Client: The site on this tail completion protein mixes greasy side chains and exposed strand backbone with acidic residues. How does a nanobody cover the nonpolar parts while satisfying the polar groups around them?

The target is: MIKNQEETTLYKLLNAFVVYGDENFQINSTVIGPTEEMDVEKMDASLFPILFINPSTASIDKGEADISIELIIATLQPNDLKSRTYVLSNMFYVMKDIIALGHNHAYDDTKFIPRCTMELPVSLDPFTARFENMLVGWSTQLTFGVDNTNDVCLIPMS

The starting nanobody is: QVQLQESGGGSVQAGGSLRLSCVASGSTFIFINMDWYRQAPGKQRELVAGIFFAGDTNYGDFVKGRFTISRDNAKNTVYLQMDSLKPEDTAVYYCAASRFRTKDRKYDYWGHGTQVTVSS

In silico complex, binder last:
Amino acid sequence: MIKNQEETTLYKLLNAFVVYGDENFQINSTVIGPTEEMDVEKMDASLFPILFINPSTASIDKGEADISIELIIATLQPNDLKSRTYVLSNMFYVMKDIIALGHNHAYDDTKFIPRCTMELPVSLDPFTARFENMLVGWSTQLTFGVDNTNDVCLIPMS
Amino acid sequence: QVQLQESGGGSVQAGGSLRLSCVASGSTFIFINMDWYRQAPGKQRELVAGIFFAGDTNYGDFVKGRFTISRDNAKNTVYLQMDSLKPEDTAVYYCAASRFRTKDRKYDYWGHGTQVTVSS
């Protein structure tokens, strides 16, 4: 008999942001994984705008643990400067909405998302010549603090 | 070079059970979706079961609780436990996987299939 693997806090956070990306009509695709494995030149244009979700760092300190993820919202770079500014503005609001969902659900006492505190403030960094100079968008790092008690949030999957 | 390889197919009597496995090799990234499809002769390929990387599952209507999909991310393996098999379950079963979560269901990779035959 095969059972589903037990979900960890990292997997639950990644899953939540994949769902948020899927539910956002301005996001055409969502992917998890390191950006160095992406070959943007070979990607179908229909994948953009793309929400990129990367596990980042974790730290453990007395009674607390922090788990960080990187979010990247990106789309194909337009040819002229006015269009670039419009696209950056639009992508900012897309990312802001995704971040707000993460913040609101981190305080939600649901059975599927462990209670975590999303650290504020959140800084967004724009880019206009990333991923082989093809993409424009925003990058951010979200950090979630959890109590380091007998919470399964930090238990690795086996 | 990502490859999906199914195994566990074979012949069984009605009411019997089989467990299918699909191993993904050649990948360093997480597949967001891993799914099982089936295709009987002369019929269109249809979804049997799907599993998200975090464990959420969905099933085709014809499954009616008889099949269970599961996933081992450490082994890059997806399983399909098939119980209470019926002759109409006879088909080639395919594993499919996607790196991207998209609005339309697209799969980057497909296995070669494994035959399941259920006798009366």

Consultant: Initially, the binder's Phe53 and Phe100 cover hydrophobic patches, while its Arg99, Arg101 and Lys103 pair with target acids. All structures and binding outcomes here are computed predictions, not measurements. Numbering runs sequentially along each chain, without an antibody scheme, and each round is compared with the best design so far.

Client: What happens with Thr28Ser, Arg99Pro and Lys106Arg in the binder?

Consultant: Predicted affinity increases, and all three are carried forward. In CDR3, Arg106 forms a salt bridge with target Asp44 and rests on Leu47, where lysine only grazed the surface. Pro99 gives up arginine's salt bridge to target Glu37, and CDR1's Ser28 touches that glutamate without threonine's hydrogen bond. Binder Phe29 now reaches target Val31, Gly33 and Glu37. The new contacts may outweigh the losses, but no mutation is isolated.

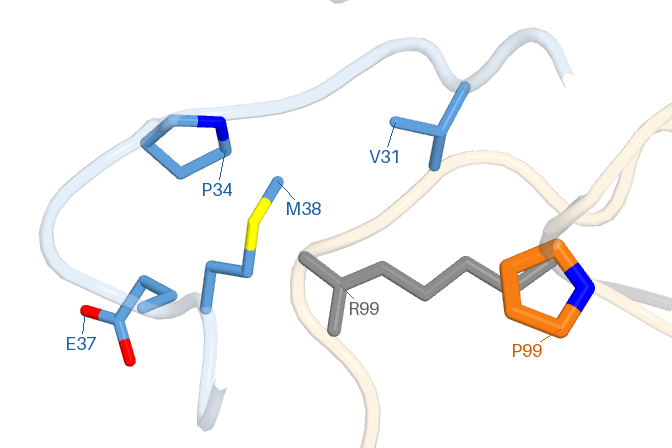
Binder Arg99Pro near target Val31, Pro34, Glu37 and Met38, with the old side chain gray, the new one orange and target residues blue. Dashes in these pictures mark polar contacts in a single prediction; the text counts only contacts that most of the models share.

Client: And Ile32Gln, Ala54Gly and Thr102Ser?

Consultant: Computed binding goes down sharply, so they are dropped. The binder's Ile32 lay against target Val18, Val31 and Ile32; glutamine keeps only the last. In CDR2, Gly54 lacks the methyl that met target Asn15, and neighboring Phe53 loses target Leu14. CDR3's Ser102 still meets target Ser29. Thinner nonpolar coverage may contribute.

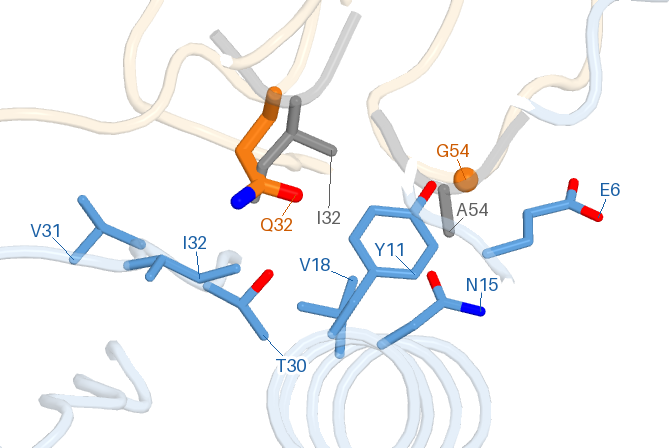
Binder Ile32Gln and Ala54Gly with target Tyr11, Asn15, Val18, Val31 and Ile32.

Client: What about Ile32Gln with Asp56Glu?

Consultant: The pair is strongly disfavored by the calculation and is discarded. No reliable binding arrangement emerges, so new contacts cannot be read. Asp56, in CDR2, had no consistent target partner, and the cause remains unclear.

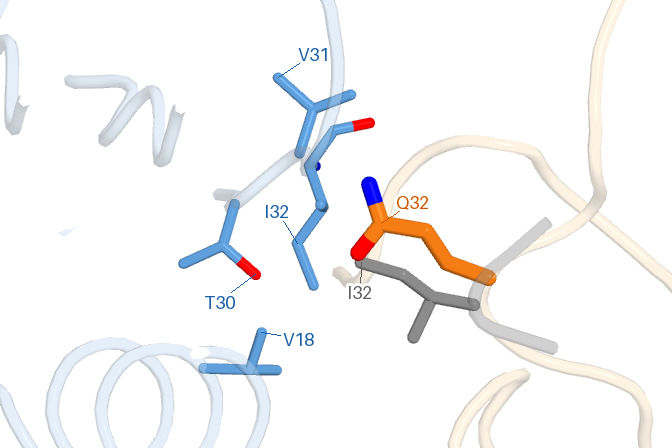
Binder Ile32Gln beside target Val18, Thr30, Val31 and Ile32.

Client: Suppose Ile32Gln comes with Phe31Ile.

Consultant: This version is predicted to bind better and becomes the best design so far. Binder Gln32 retains only target Val18, and binder position 31 has no lasting contact with either side chain, so the contacts do not explain the gain. Glutamine's effect may depend on the mutations accompanying it, perhaps through the shape of CDR1.

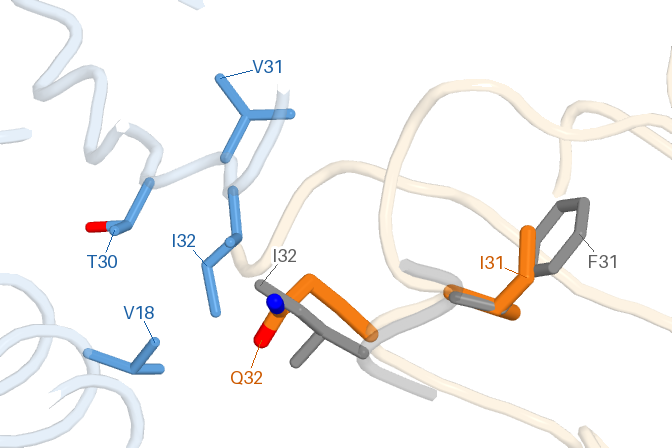
Binder Phe31Ile and Ile32Gln with target Val18, Thr30, Val31 and Ile32.

Client: How do Gln32Glu and Phe100Leu fare?

Consultant: Predicted affinity decreases steeply, and neither stays. The binder's Phe100 spanned target Val31, Met43, Leu47 and Ile50, whereas leucine misses Met43 and Ile50. Binder Glu32 scarcely reaches target Val18 and brings negative charge to an acidic site. Both smaller coverage and the added charge could matter.

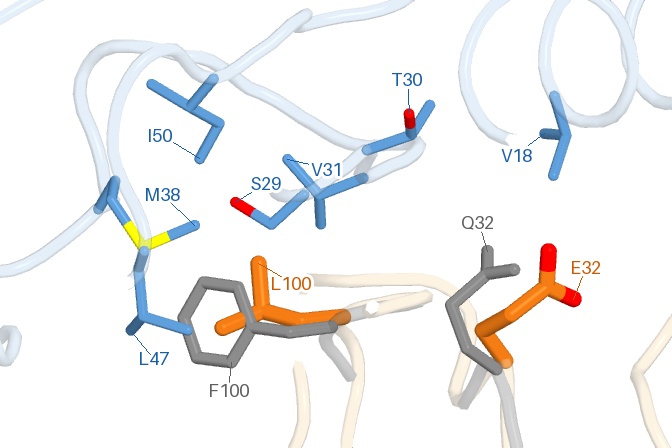
Binder Gln32Glu and Phe100Leu with target Val18, Val31, Leu47 and Ile50.

Client: What do Ile30Pro and Tyr109Val do?

Consultant: They are predicted to diminish binding greatly and are set aside. The binder's Ile30 made a backbone-to-backbone hydrogen bond with target Ile32. Proline keeps the packing but loses that bond, plausibly because it has no amide hydrogen and restricts the backbone. CDR3's Tyr109 only brushed target Glu41, a contact valine lacks.

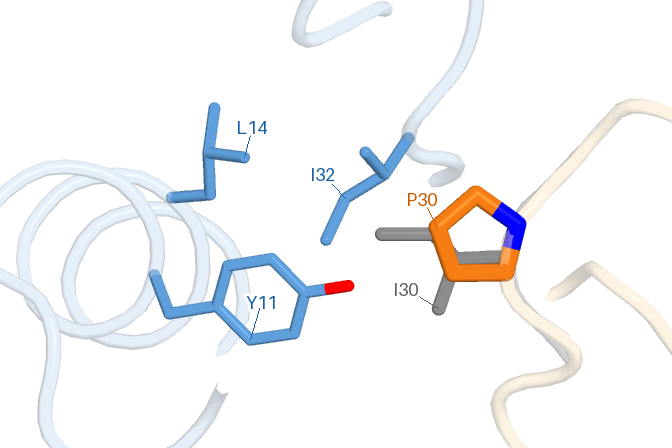
Binder Ile30Pro near target Tyr11, Leu14 and Ile32.

Client: And tyrosines in CDR3, Phe100Tyr and Arg101Tyr?

Consultant: Computed binding goes down, so the earlier residues remain. Binder Tyr101 preserves the backbone bond to target Thr30, but a neutral ring cannot replace arginine's salt bridge with Asp22. Tyr100 misses target Ile50, and binder Arg106 loses target Asp44 and Leu47. The missing charge pairs are a likely cost.

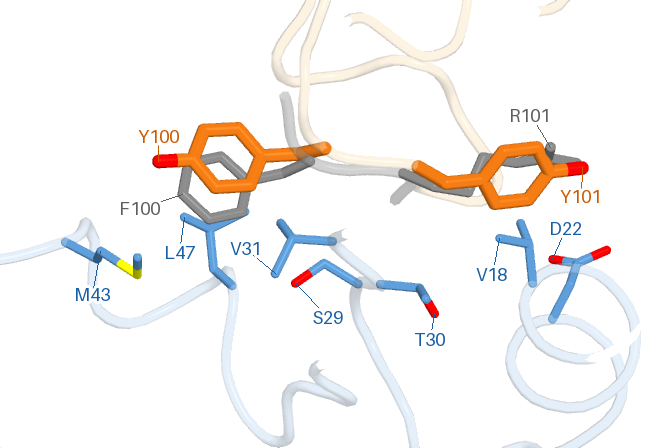
Binder Phe100Tyr and Arg101Tyr with target Asp22, Thr30, Val31, Met43 and Leu47.

Client: What follows from Phe29Tyr and Tyr109Asn?

Consultant: The design is predicted to bind worse, and neither is kept. Binder Tyr29 gains hydrogen bonds to the backbone of target Pro34 and Met38 but leaves Glu37 and Glu41. Asn109 loses tyrosine's faint contact, and binder Phe53 comes away from target Ile32. New hydrogen bonds may bring little when the same groups must first shed water.

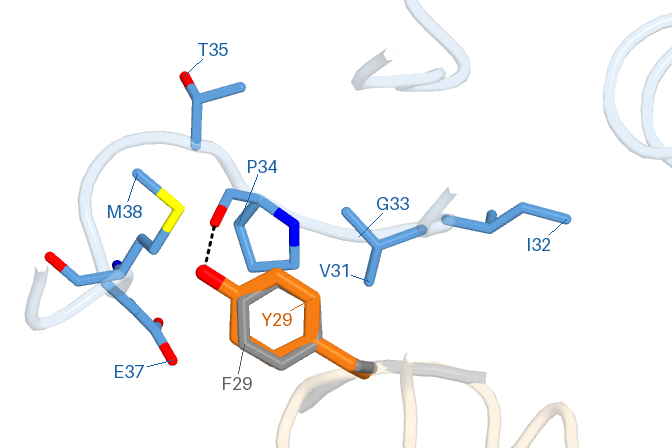
Binder Phe29Tyr beside target Val31, Gly33, Pro34, Glu37 and Met38.

Client: How about Asn58Asp and Tyr107Asn?

Consultant: They are favored by the calculation and join the best design so far. Neither position, in CDR2 and CDR3 respectively, holds a persistent target contact before or after. The backbone of binder Phe53 gains a hydrogen bond to target Tyr11, so any benefit is probably indirect and cannot be assigned to either mutation.

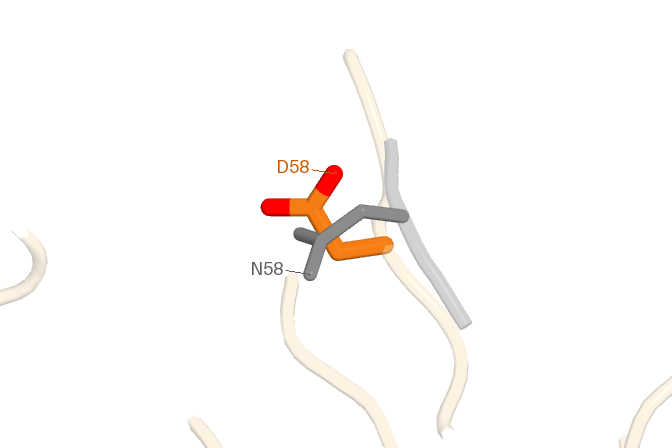
Binder Asn58Asp, with no target residue close enough to be drawn.

Client: What is predicted for Phe29Lys and Gln32Tyr?

Consultant: Predicted affinity decreases markedly, and both are discarded. The binder's Phe29 by now covers target Val31, Ile32, Gly33, Pro34, Glu37, Met38 and Phe52. Lysine retains just Val31 and Gly33, with no salt bridge to Glu37. Binder Tyr32 meets target Val18 as glutamine did. A flexible, charged chain seems a poor substitute for a broad ring here.

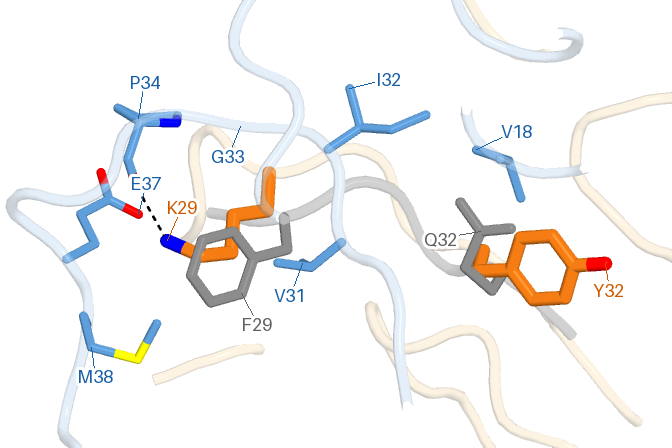
Binder Phe29Lys and Gln32Tyr with target Val18, Val31, Gly33, Glu37 and Met38.

Client: And Phe29Val with Phe100Tyr?

Consultant: The calculation disfavors them, so both phenylalanines stay. Binder Val29 makes only glancing contact with target Met38, while Tyr100 keeps its predecessor's partners and adds Met38. That points toward the shrunken CDR1 side chain, although the new hydroxyl could also carry a cost.

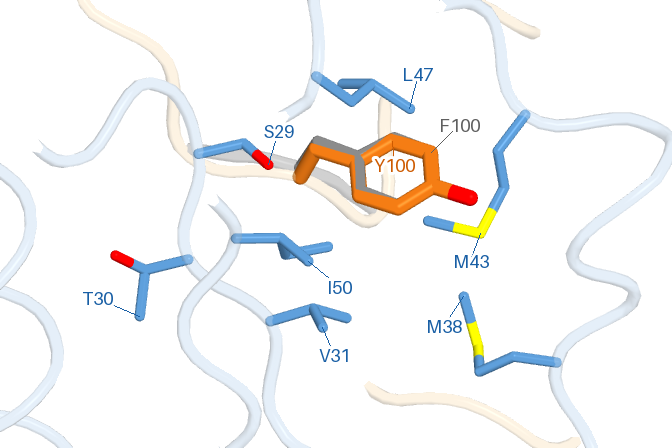
Binder Phe100Tyr among target Val31, Met38, Met43, Leu47 and Ile50.

Client: What happens with Phe100Trp and Arg106Lys?

Consultant: Computed binding goes down, and the pair is dropped. Binder Trp100 reaches the same target residues as phenylalanine despite its size. Lys106 stays against target Leu47 but loses the Asp44 salt bridge. Arginine's longer reach and broad guanidinium group may let it serve both partners.

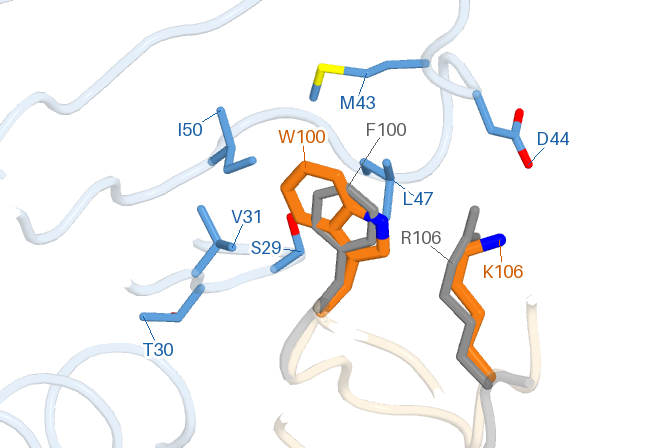
Binder Phe100Trp and Arg106Lys with target Val31, Met43, Asp44, Leu47 and Ile50.

Client: How do Phe29Val, Ile30Phe and Lys103Asn turn out?

Consultant: They are predicted to bind far worse and are not retained. The complex is too uncertain to describe new contacts. The mutations alter both CDR1 residues lying along target Val31 and Ile32, and remove the CDR3 lysine that hydrogen-bonded to the backbone of target Gly21, Asp22, Asn24 and Ile27. Disturbing separate anchors together may be too much.

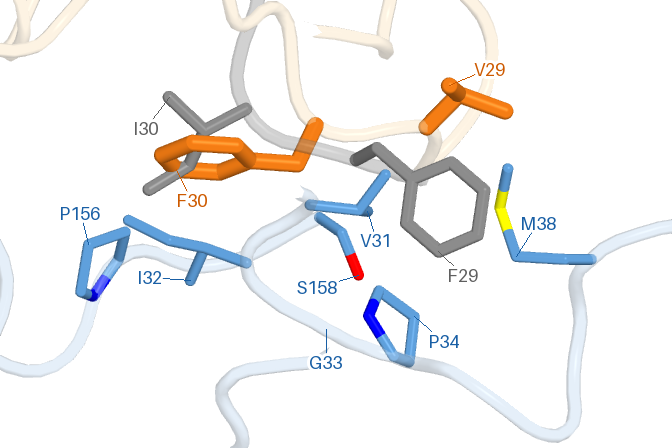
Binder Phe29Val and Ile30Phe near target Val31, Ile32, Gly33, Pro34 and Met38.

Client: What about Ser28Glu and Phe29Thr?

Consultant: Predicted affinity decreases, so neither is adopted. Binder Glu28 puts a negative charge close to target Glu37, where serine was neutral. Thr29 only skims the patch that phenylalanine covered. Repulsion and lost packing are both reasonable explanations.

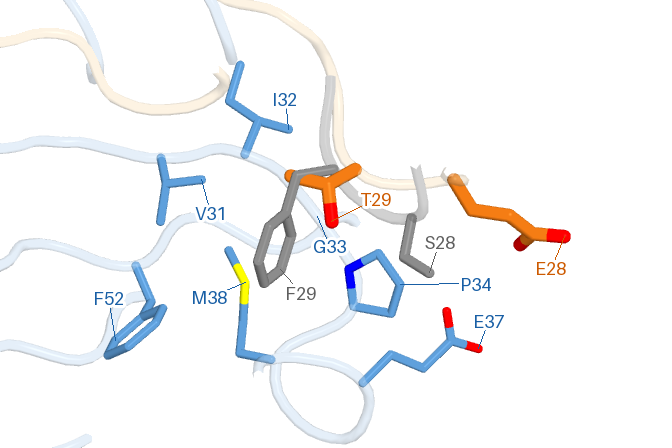
Binder Ser28Glu and Phe29Thr with target Val31, Pro34, Glu37, Met38 and Phe52.

Client: And Ala54Pro with Phe100Leu?

Consultant: These are predicted to diminish binding and are left out. Binder Pro54 still meets target Asn15, but neighboring Phe53 loses its backbone bond to target Tyr11. Leucine again misses target Met43 and Ile50, and binder Arg106 loses target Asp44. The repeated gap suggests leucine is too small for this patch.

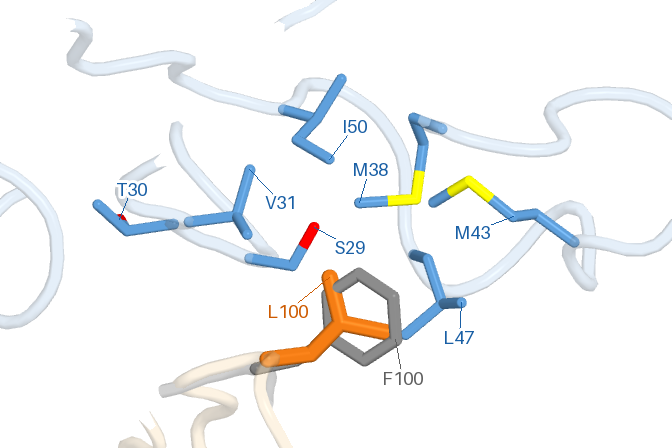
Binder Phe100Leu beside target Val31, Met43, Leu47 and Ile50.

Client: What do Phe100Leu and Lys103Thr give?

Consultant: Computed binding goes down sharply, and both are discarded. The nanobody shifts position, and neither new residue keeps a stable target contact. Threonine is short and uncharged, so it presumably cannot reach the backbone carbonyls that suited lysine's ammonium group, while leucine probably weakens the hydrophobic anchor.

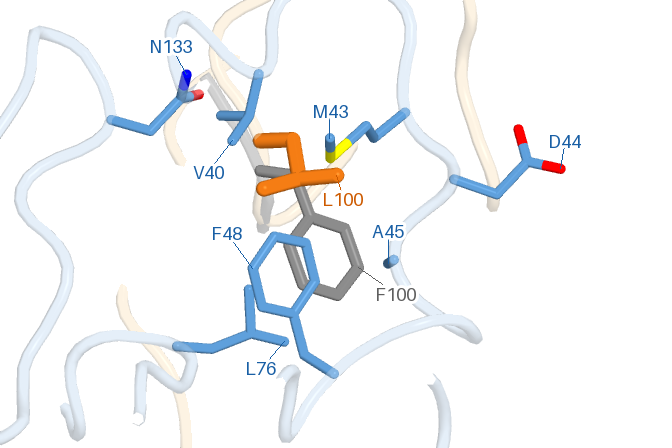
Binder Phe100Leu, with the old binder overlaid on the new pose, near target Val40, Met43, Asp44, Ala45 and Phe48.

Client: Which design is best overall?

Consultant: The one carrying Thr28Ser, Phe31Ile, Ile32Gln, Asn58Asp, Arg99Pro, Lys106Arg and Tyr107Asn. It is predicted to bind far better than the start, with a confidently modelled interface.

Its sequence is: QVQLQESGGGSVQAGGSLRLSCVASGSSFIIQNMDWYRQAPGKQRELVAGIFFAGDTDYGDFVKGRFTISRDNAKNTVYLQMDSLKPEDTAVYYCAASPFRTKDRRNDYWGHGTQVTVSS

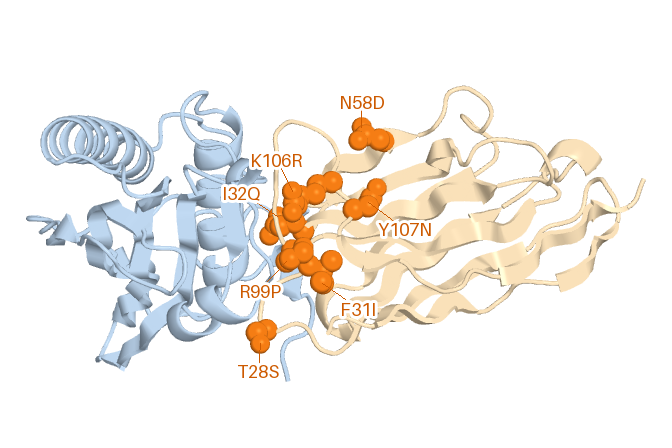
The whole final complex, with the target pale blue, the binder pale orange and side chains that differ from the start as orange spheres.

Client: So what does this target want from a binder?

Consultant: The predictions favor phenylalanine at binder positions 29 and 100, flanking target Val31 and covering the patches around Pro34 and Met38, and Met43, Leu47 and Ile50. Binder Phe53 and Ala54 cover the helix bearing target Tyr11 and Asn15. Backbone hydrogen bonds join binder Ile30 to target Ile32 and binder Arg101 to target Thr30.

They also favor positive side chains with specific partners: binder Arg101 for target Asp22, Arg106 for Asp44, and Lys103 for the backbone around Gly21 to Ile27.

They disfavor designs that shrink either phenylalanine anchor or swap in other aromatics, put proline at binder position 30, place acids at 28 or 32, or replace those basic residues. Since mutations always come in groups, these preferences are inferences, best supported at binder positions 29 and 100.